An arginine on one of the target's helices, flanked by two more arginines a turn away on either side, marked the site in this nanobody design run. Beside this positive stripe lay a patch of mostly small residues and a short loop. The target was an AcrR family transcriptional regulator from Actinomycetospora, possibly just one domain of it.

Target sequence: MSHPVSHPVSTREAILAGAEGVLVRRGVDAASVGELAEAAGVTRPTVYAHFPGGKADVVAALVARVRDDVLAAQEIRDTADPLAIARRAITDYLDLTVRHRRVLEVLAQLARTDPAYSSVQAELLDRVHRRNARFLTRLAAEGRAAPVMAPMHVSEAITGVVRRFAERIDEDPEVRGDLVEAAVAAYVALGGLRPCE

Starting nanobody: EVQLLESGGGLVQPGGSLRLSCAASGRTSGIVLLAWFRQAPGKERELVSEIDDDDETGYADSVKGRFTISRDNSKNTLYLQMNSLKPEDTAVYYCNAAQVARGLLYLYWGQGTLVTVSS

This is the structural model for those sequences.
């Protein structure tokens, strides 16, 4: 099995990369460690060597990576134009959602029936929504926004928009530009953001 | 529905300390963010510090390390401990509360308390 020229892919990373497709296609319950191994081009013993809990450890590692990426999103330091800040934040959120769409689908499947993953999903979304709500609340206190509803609800609504648009971009990347603009417009409307002039 | 009353302002020498208080009364459930703002003569009102309902705090760069925001939920009171005060801290300090009720955001302001830092 050949490796990329610039950076070798570890066996652990190869297993994680192969697993995303298998877990989405088969569903978490139906997927087998043998299928994960085959997708990665390794043996079952090799999967267990890196993930002693087998499939459960592979799933946990995928979810942890997405969580880390979502939580690593940096605060916007630019205090100039609320519209520019919102555009950057929405664009980044949409692109992150497209990049992790497969694993986010796996997490959603698990959360329906597994209280531990339901808690993981809830905590992740709560942190995203609290950050967005604090931003809008600060703007409102400064007279630069008039949210049409509680800022937590604005954040929940825009997450729904972003998730739907990410699906469409994954199916047809040519629509990304239009859908970014539409998502920004939705956030501006729901947040009641006021232009600087 | 929420009333905010600031106290603790006054005249202090450079390097001195003051503690501001903001007592909240009325229907205070659903407050999600409390903040101190200040307005110096001829300047725009600016955020000084904030604290949310998870006790996560934020500070303006100009006050980091000198000011500490805190709250006491049993007394419905917000505090700002101001140490190492400088003449540029002279301003009217305002308490601000953000409340979520009935799916909407409501903002409340106190009347302000004057802080003067002068020899």
């Amino acid at each position: 099995m050949s490796h990329p020229v610039s950076h070798p892919v570890s066996t652990r990373e190869a297993i994680l990369a192969g697993a995303e497709g298998v877990l989405v296609r088969r569903g978490v319950d139906a997927a087998s460690v043998g299928e994960l191994a085959e997708a990665a081009g390794v043996t079952r013993p090799t999967v267990y060597a890196h993930f002693p809990g087998g499939k459960a450890d592979v799933v946990a590692a995928l979810v942890a990576r997405v969580r880390d990426d979502v939580l690593a999103a940096q605060e916007i330091r630019d205090t100039a134009d609320p519209l520019a800040i919102a555009r950057r934040a929405i664009t980044d959120y949409l692109d992150l959602t497209v990049r992790h769409r497969r694993v986010l689908e796996v997490l959603a499947q698990l959360a329906r029936t597994d209280p531990a993953y339901s808690s993981v999903q809830a905590e992740l979304l709560d942190r995203v929504h609290r950050r967005n709500a604090r931003f809008l609340t600060r703007l409102a206190a400064e007279g630069r926004a008039a949210p049409v509803m509680a800022p937590m609800h604005v954040s929940e609504a825009i997450t729904g928009v972003v998730r739907r648009f990410a699906e469409r971009i994954d199916e047809d990347p040519e629509v990304r530009g239009d859908l970014v603009e539409a998502a920004v417009a939705a956030y501006v409307a729901l947040g009641g953001l006021r232009p600087c002039e | 529905e929420v009333q905010l009353l600031e106290s603790g302002g006054g005249l202090v020498q450079p390097g001195g300390s003051l503690r501001l208080s903001c007592a909240a009364s009325g229907r205070t459930s659903g407050i999600v963010l409390l903040a101190w703002f200040r307005q110096a003569p001829g300047k725009e009102r600016e955020l000084v510090s904030e604290i949310d309902d998870d006790d996560e705090t934020g500070y303006a760069d100009s006050v980091k390390g000198r000011f500490t925001i805190s709250r006491d939920n049993s007394k419905n009171t917000l505090y700002l401990q101001m140490n190492s005060l400088k003449p540029e801290d002279t301003a009217v300090y305002y308490c601000n509360a953000a409340q979520v009720a009935r799916g909407l955001l409501y903002l409340y302001w106190g009347q302000g308390t004057l802080v003067t830092v002068s020899s």

Residues are numbered sequentially along each chain, with no antibody numbering scheme. Nothing was measured in the lab: every structure and every effect came from a computer prediction.

The central arginine was the target's Arg134, between Arg130 and Arg138, and acidic residues in the binder's CDR2 loop faced all three. Binder CDR3 lay across the target's Thr137, Ala140, Ala141, Ala150 and Pro151. Each mutant carried one edit and was compared with the incumbent, the best design up to that point.

## Mutant 1: position 104

The edit put serine in place of the binder's Leu104, a CDR3 residue that only grazed the target's Val148, Met149 and Ala150. The bottom line was poorer predicted binding, and the starting design stayed the incumbent.

The mutant could not be placed on the target with confidence. Such light contacts hardly explained the loss, though leucine may have sheltered the interface edge or supported the loop's shape.

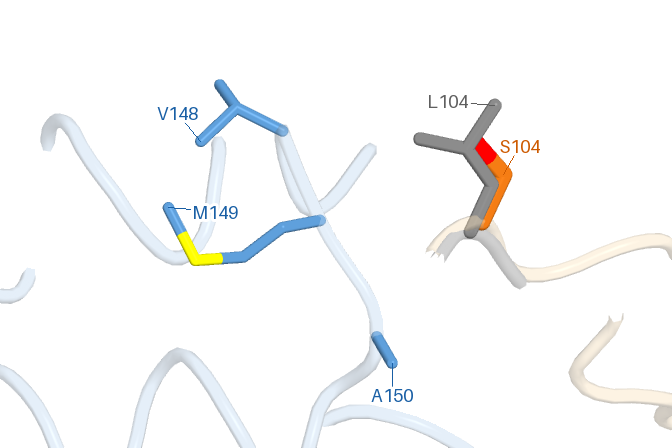
Serine (orange) in place of binder Leu104 (gray), with target Val148, Met149 and Ala150 in blue. These views use one predicted model apiece and draw its polar contacts as dashes; some don't hold up in repeat predictions, and the text doesn't count them.

## Mutant 2: position 29

Aspartate went in place of the binder's Ser29, which sat in CDR1 without lasting target contact. The edit probably left the modelled binder holding on about as tightly, and it was not kept.

Aspartate found no partner either, presumably being too far from the arginines for its charge to help.

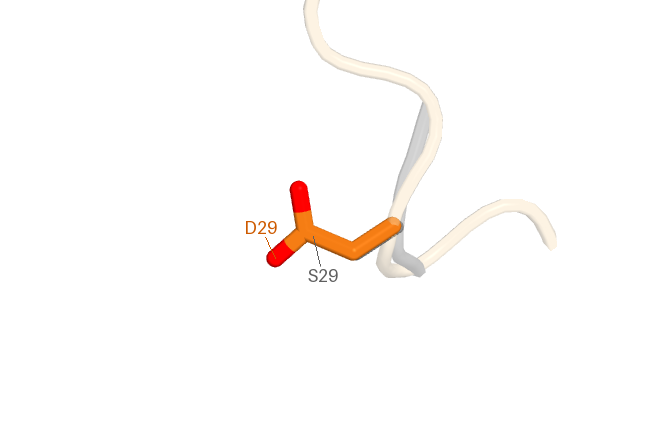
Aspartate in place of binder Ser29, with no target residue near enough to draw.

## Mutant 3: position 103

This mutant had valine in place of the binder's Gly103, whose backbone in CDR3 hydrogen-bonded to the backbone of target Ala150. Taken on its own, the edit appeared to disfavor predicted binding and was dropped.

The backbone bond survived, valine rested against target His153, and binder Glu56 gained a salt bridge to target Arg134. These added contacts did not explain the decline. Valine branches close to the backbone and may have strained the loop.

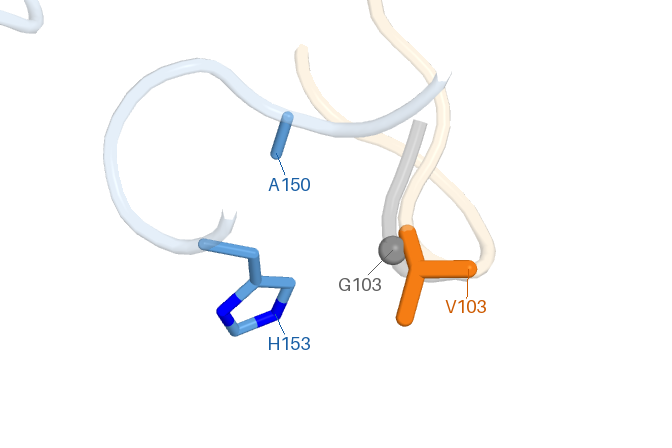
Valine in place of binder Gly103, with target Ala150 and His153.

## Mutant 4: position 107

Proline was put in place of the binder's Leu107, a CDR3 side chain nestled against target Ala140 and Ala141. In this variant, predicted recognition of the target was far poorer, so leucine stayed.

No reliable complex emerged. Alanines leave exposed a shallow, nonpolar surface that leucine can cover. Proline probably lacked the reach, and its ring also constrains the backbone.

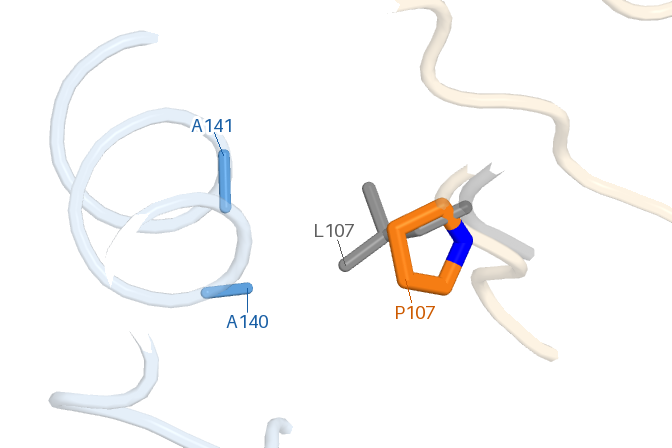
Proline in place of binder Leu107, with target Ala140 and Ala141.

## Mutant 5: position 107

Next came phenylalanine in place of the binder's Leu107, over the same two target alanines. The bottom line was much poorer predicted binding, and the incumbent stood.

The binding geometry was again uncertain. Hydrophobicity alone seemed insufficient, perhaps because a broad, rigid ring could not settle where leucine had.

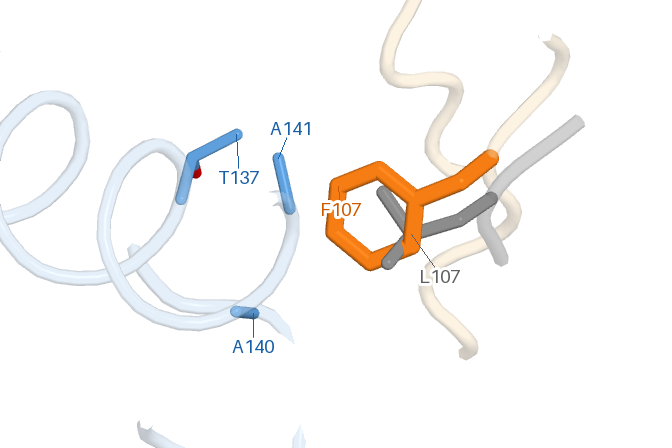
Phenylalanine in place of binder Leu107, with target Thr137, Ala140 and Ala141.

## Mutant 6: position 107

The edit was valine in place of the binder's Leu107, again facing target Ala140 and Ala141. It probably left the modelled binder holding less tightly, and it was set aside.

The loss was smaller than with proline or phenylalanine, though the placement was still unreliable. Valine kept leucine's aliphatic character but, one carbon shorter, likely covered the alanines less well.

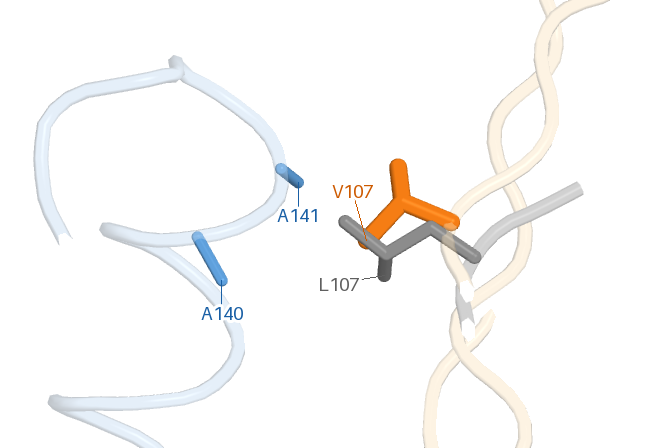
Valine in place of binder Leu107, with target Ala140 and Ala141.

## Mutant 7: position 50

Glutamine went in place of the binder's Glu50, a CDR2 residue that lay against target Arg134 and formed salt bridges with both Arg134 and Arg138. By itself, the edit appeared to disfavor computed binding and was not adopted.

Glutamine only brushed Arg138. Because it has nearly glutamate's shape without the charge, the loss pointed to the charge as what mattered.

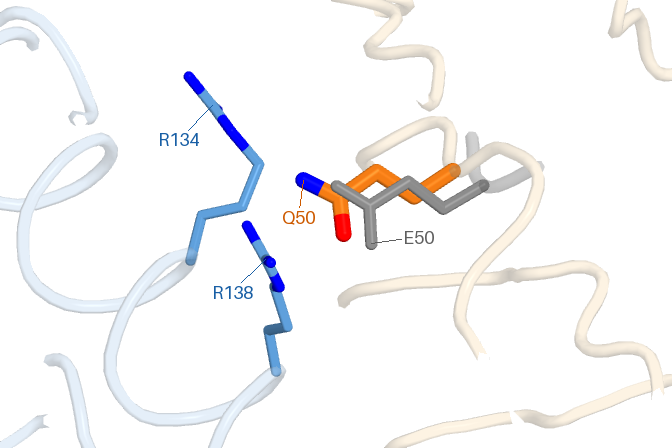
Glutamine in place of binder Glu50, with target Arg134 and Arg138.

## Mutant 8: position 53

This mutant carried lysine in place of the binder's Asp53, a CDR2 residue salt-bridged to target Arg130. Its predicted recognition of the target was poorer, and aspartate was retained.

Lysine made no stable target contact. The edit removed an ion pair and put positive charge near the arginines, and either could have contributed.

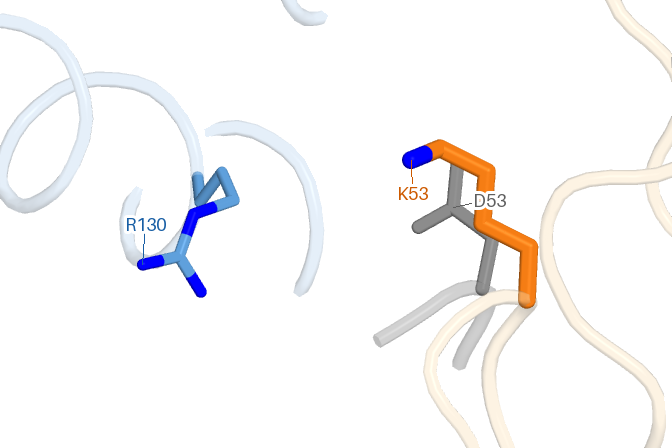
Lysine in place of binder Asp53, with target Arg130.

## Mutant 9: position 50

Threonine was put in place of the binder's Glu50, the partner of target Arg134 and Arg138. The bottom line was far poorer predicted binding, and the incumbent was unchanged.

No trustworthy arrangement of the two proteins was found. Threonine gave up length as well as charge, which may explain why it fared worse than glutamine.

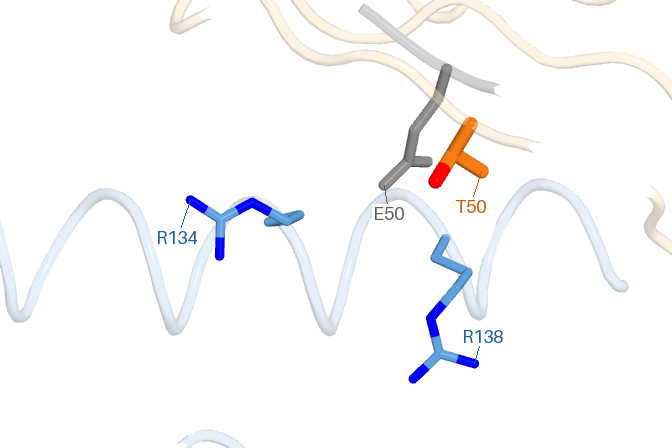
Threonine in place of binder Glu50, with target Arg134 and Arg138.

## Mutant 10: position 54

The edit placed serine in place of the binder's Asp54, CDR2's other salt bridge to target Arg130. The modelled binder probably held on about as tightly, and the edit was not carried forward.

Serine hydrogen-bonded to Arg130, while binder Glu56 picked up a salt bridge to target Arg134. These contacts may have made up for the lost ion pair.

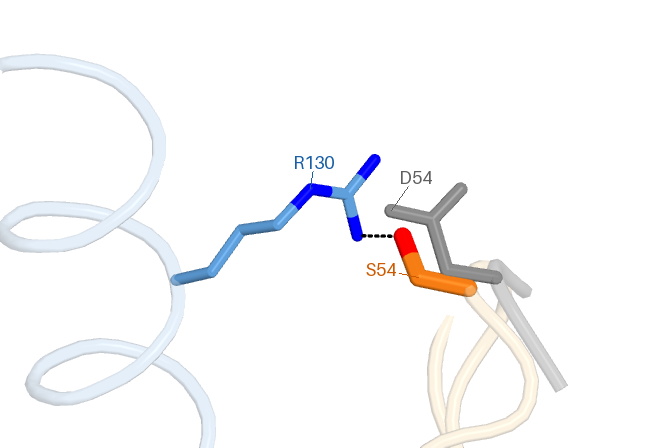
Serine in place of binder Asp54, with target Arg130.

## Mutant 11: position 57

Asparagine went in place of the binder's Thr57, a CDR2 residue in marginal contact with target Arg134. Taken alone, the edit appeared neutral for predicted binding, so threonine stayed.

Asparagine skimmed Arg134 just as lightly. Exchanging small polar residues at the rim apparently changed little.

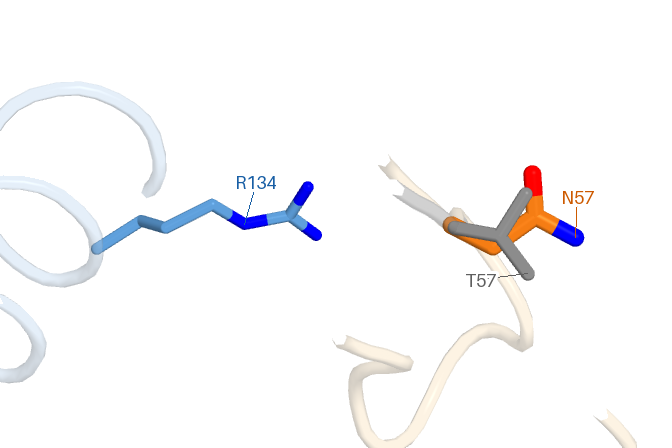
Asparagine in place of binder Thr57, with target Arg134.

## Mutant 12: position 105

This mutant had isoleucine in place of the binder's Leu105, which reached from CDR3 to press on target Thr137 and Pro151. Its predicted recognition of the target was far poorer, and the edit was discarded.

The complex could not be modelled with confidence. Isoleucine has leucine's atoms but branches nearer the backbone, so this spot between helices seemed to demand a particular shape.

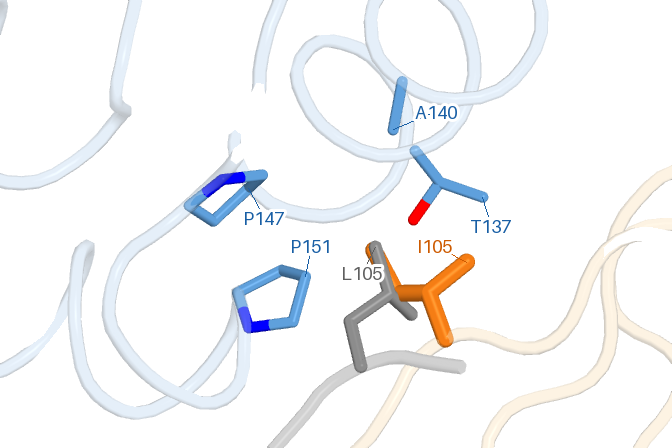
Isoleucine in place of binder Leu105, with target Thr137, Ala140, Pro147 and Pro151.

## Mutant 13: position 107

Glutamate was put in place of the binder's Leu107, the cover for target Ala140 and Ala141. The bottom line was much poorer predicted binding, and the starting design remained the incumbent.

No dependable pose resulted. Alanines offer a charged side chain nothing to pair with, and the target's nearby Glu142 may have repelled it.

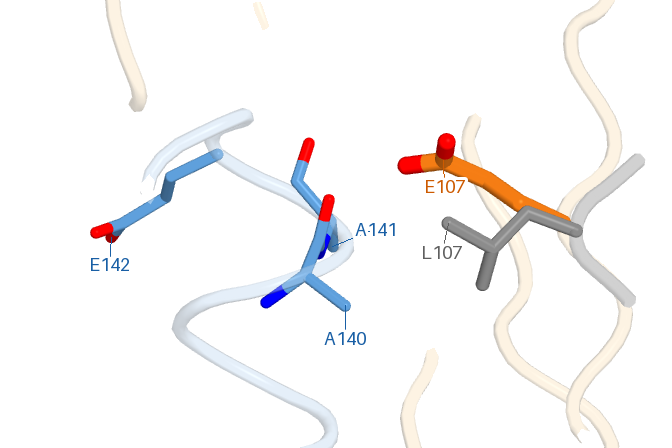
Glutamate in place of binder Leu107, with target Ala140, Ala141 and Glu142.

## Mutant 14: position 33

The edit was methionine in place of the binder's Leu33, a CDR1 residue resting on target Thr137. It probably left the modelled binder holding more tightly, and this mutant became the incumbent.

Methionine kept the Thr137 contact and also reached target Arg134, against which binder Glu50 no longer packed. An arginine has a nonpolar stem beneath its charged tip, and the longer, flexible methionine may have fitted along it.

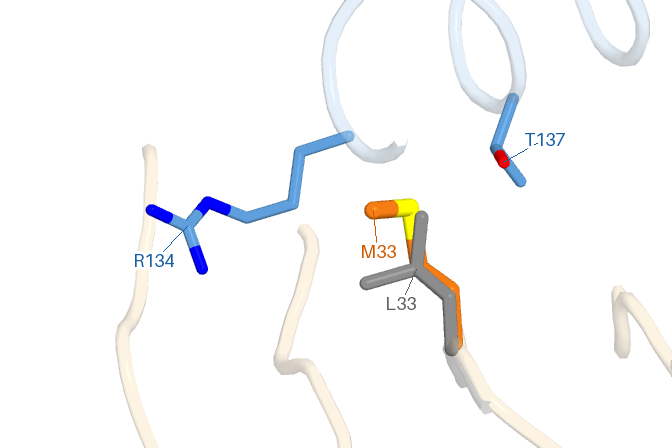
Methionine in place of binder Leu33, with target Arg134 and Thr137.

## Mutant 15: position 52

With Met33 retained, tryptophan went in place of the binder's Asp52, a CDR2 residue salt-bridged to target Arg134. Taken on its own, the edit appeared to favor predicted binding, giving a new incumbent with both edits.

Tryptophan packed against target Arg134 and Thr137, while binder Met33 lost its Arg134 contact. Binder Asp53 and Asp54 both gained salt bridges to Arg134, with Asp53 leaving Arg130. Aromatic rings pack well against arginine, so the likely benefit was broader contact while neighboring acids took over the charge pairing.

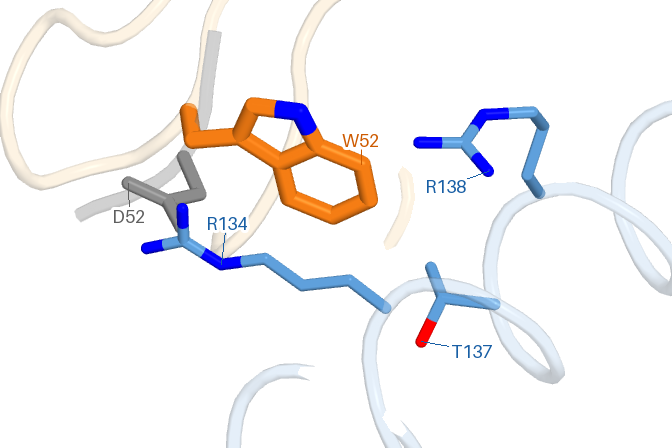
Tryptophan in place of binder Asp52, with target Arg134, Thr137 and Arg138.

## Mutant 16: position 100

This mutant had alanine in place of the binder's Val100, a CDR3 residue that by then only grazed target Ala150. Its predicted recognition of the target was intact but no better, so the incumbent stood.

Alanine made the same faint contact, suggesting that valine's extra bulk had contributed little.

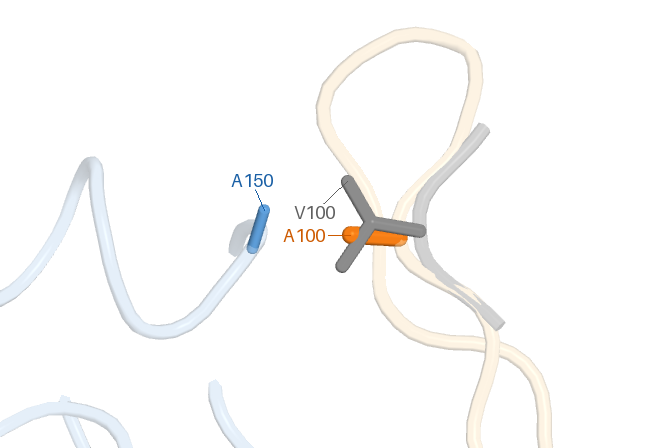
Alanine in place of binder Val100, with target Ala150.

## Mutant 17: position 103

Glutamate was put in place of the binder's Gly103, still bonded backbone to backbone with target Ala150. The bottom line was essentially unaffected predicted binding, and glycine stayed.

Glutamate preserved that bond and added a hydrogen bond to target His153. The position could therefore accept a side chain, so valine's earlier cost may have come from its branching, although it was tested in a different incumbent.

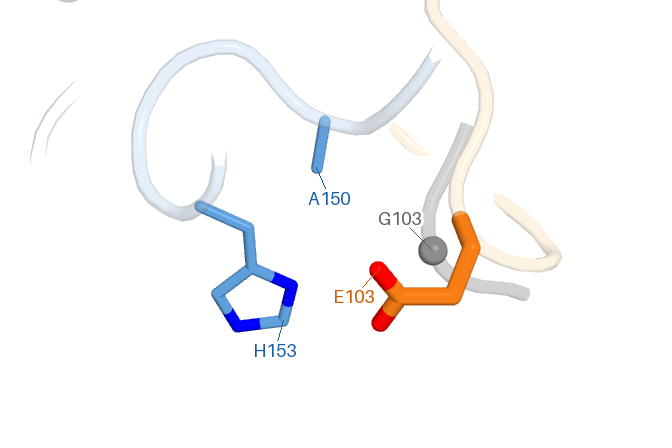
Glutamate in place of binder Gly103, with target Ala150 and His153.

## What the target wanted

The best design combined methionine in place of Leu33 with tryptophan in place of Asp52. Its predicted binding was far better than the starting design's, and its interface was modelled with confidence.

Final nanobody: EVQLLESGGGLVQPGGSLRLSCAASGRTSGIVMLAWFRQAPGKERELVSEIWDDDETGYADSVKGRFTISRDNSKNTLYLQMNSLKPEDTAVYYCNAAQVARGLLYLYWGQGTLVTVSS

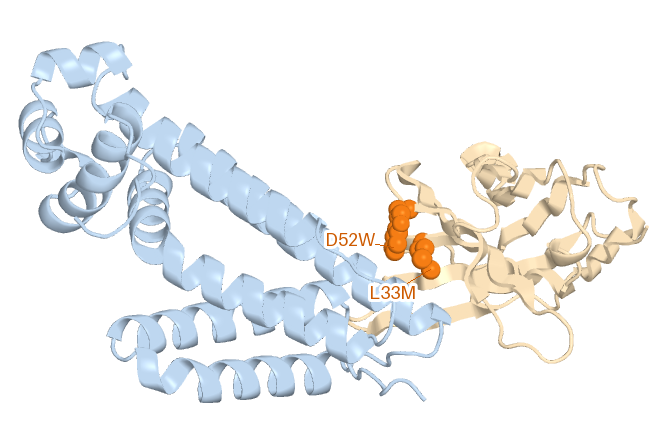
The whole final complex, with the target pale blue, the binder pale orange and the changed side chains as orange spheres.

The predictions favored leucine at binder positions 105, against target Thr137 and Pro151, and 107, over target Ala140 and Ala141. Framework Phe37 and Leu47, never varied, extended this packing to target Ala141, Glu142 and Arg138. Binder position 103 supplied a backbone bond to target Ala150, with either glycine or glutamate.

Along the arginines, the predictions favored acids combined with nonpolar packing. Binder Glu50 paired with target Arg138, while binder Asp53, Asp54 and Glu56 surrounded target Arg134. Binder Trp52 lay against Arg134 and Thr137, with Met33 also on Thr137. Positions 29, 54, 57 and 100 tolerated the edits tried.

The edits to avoid, by these predictions, were reshaping either key leucine, even conservatively, removing the charge at 50, or placing lysine at 53, valine at 103 or serine at 104.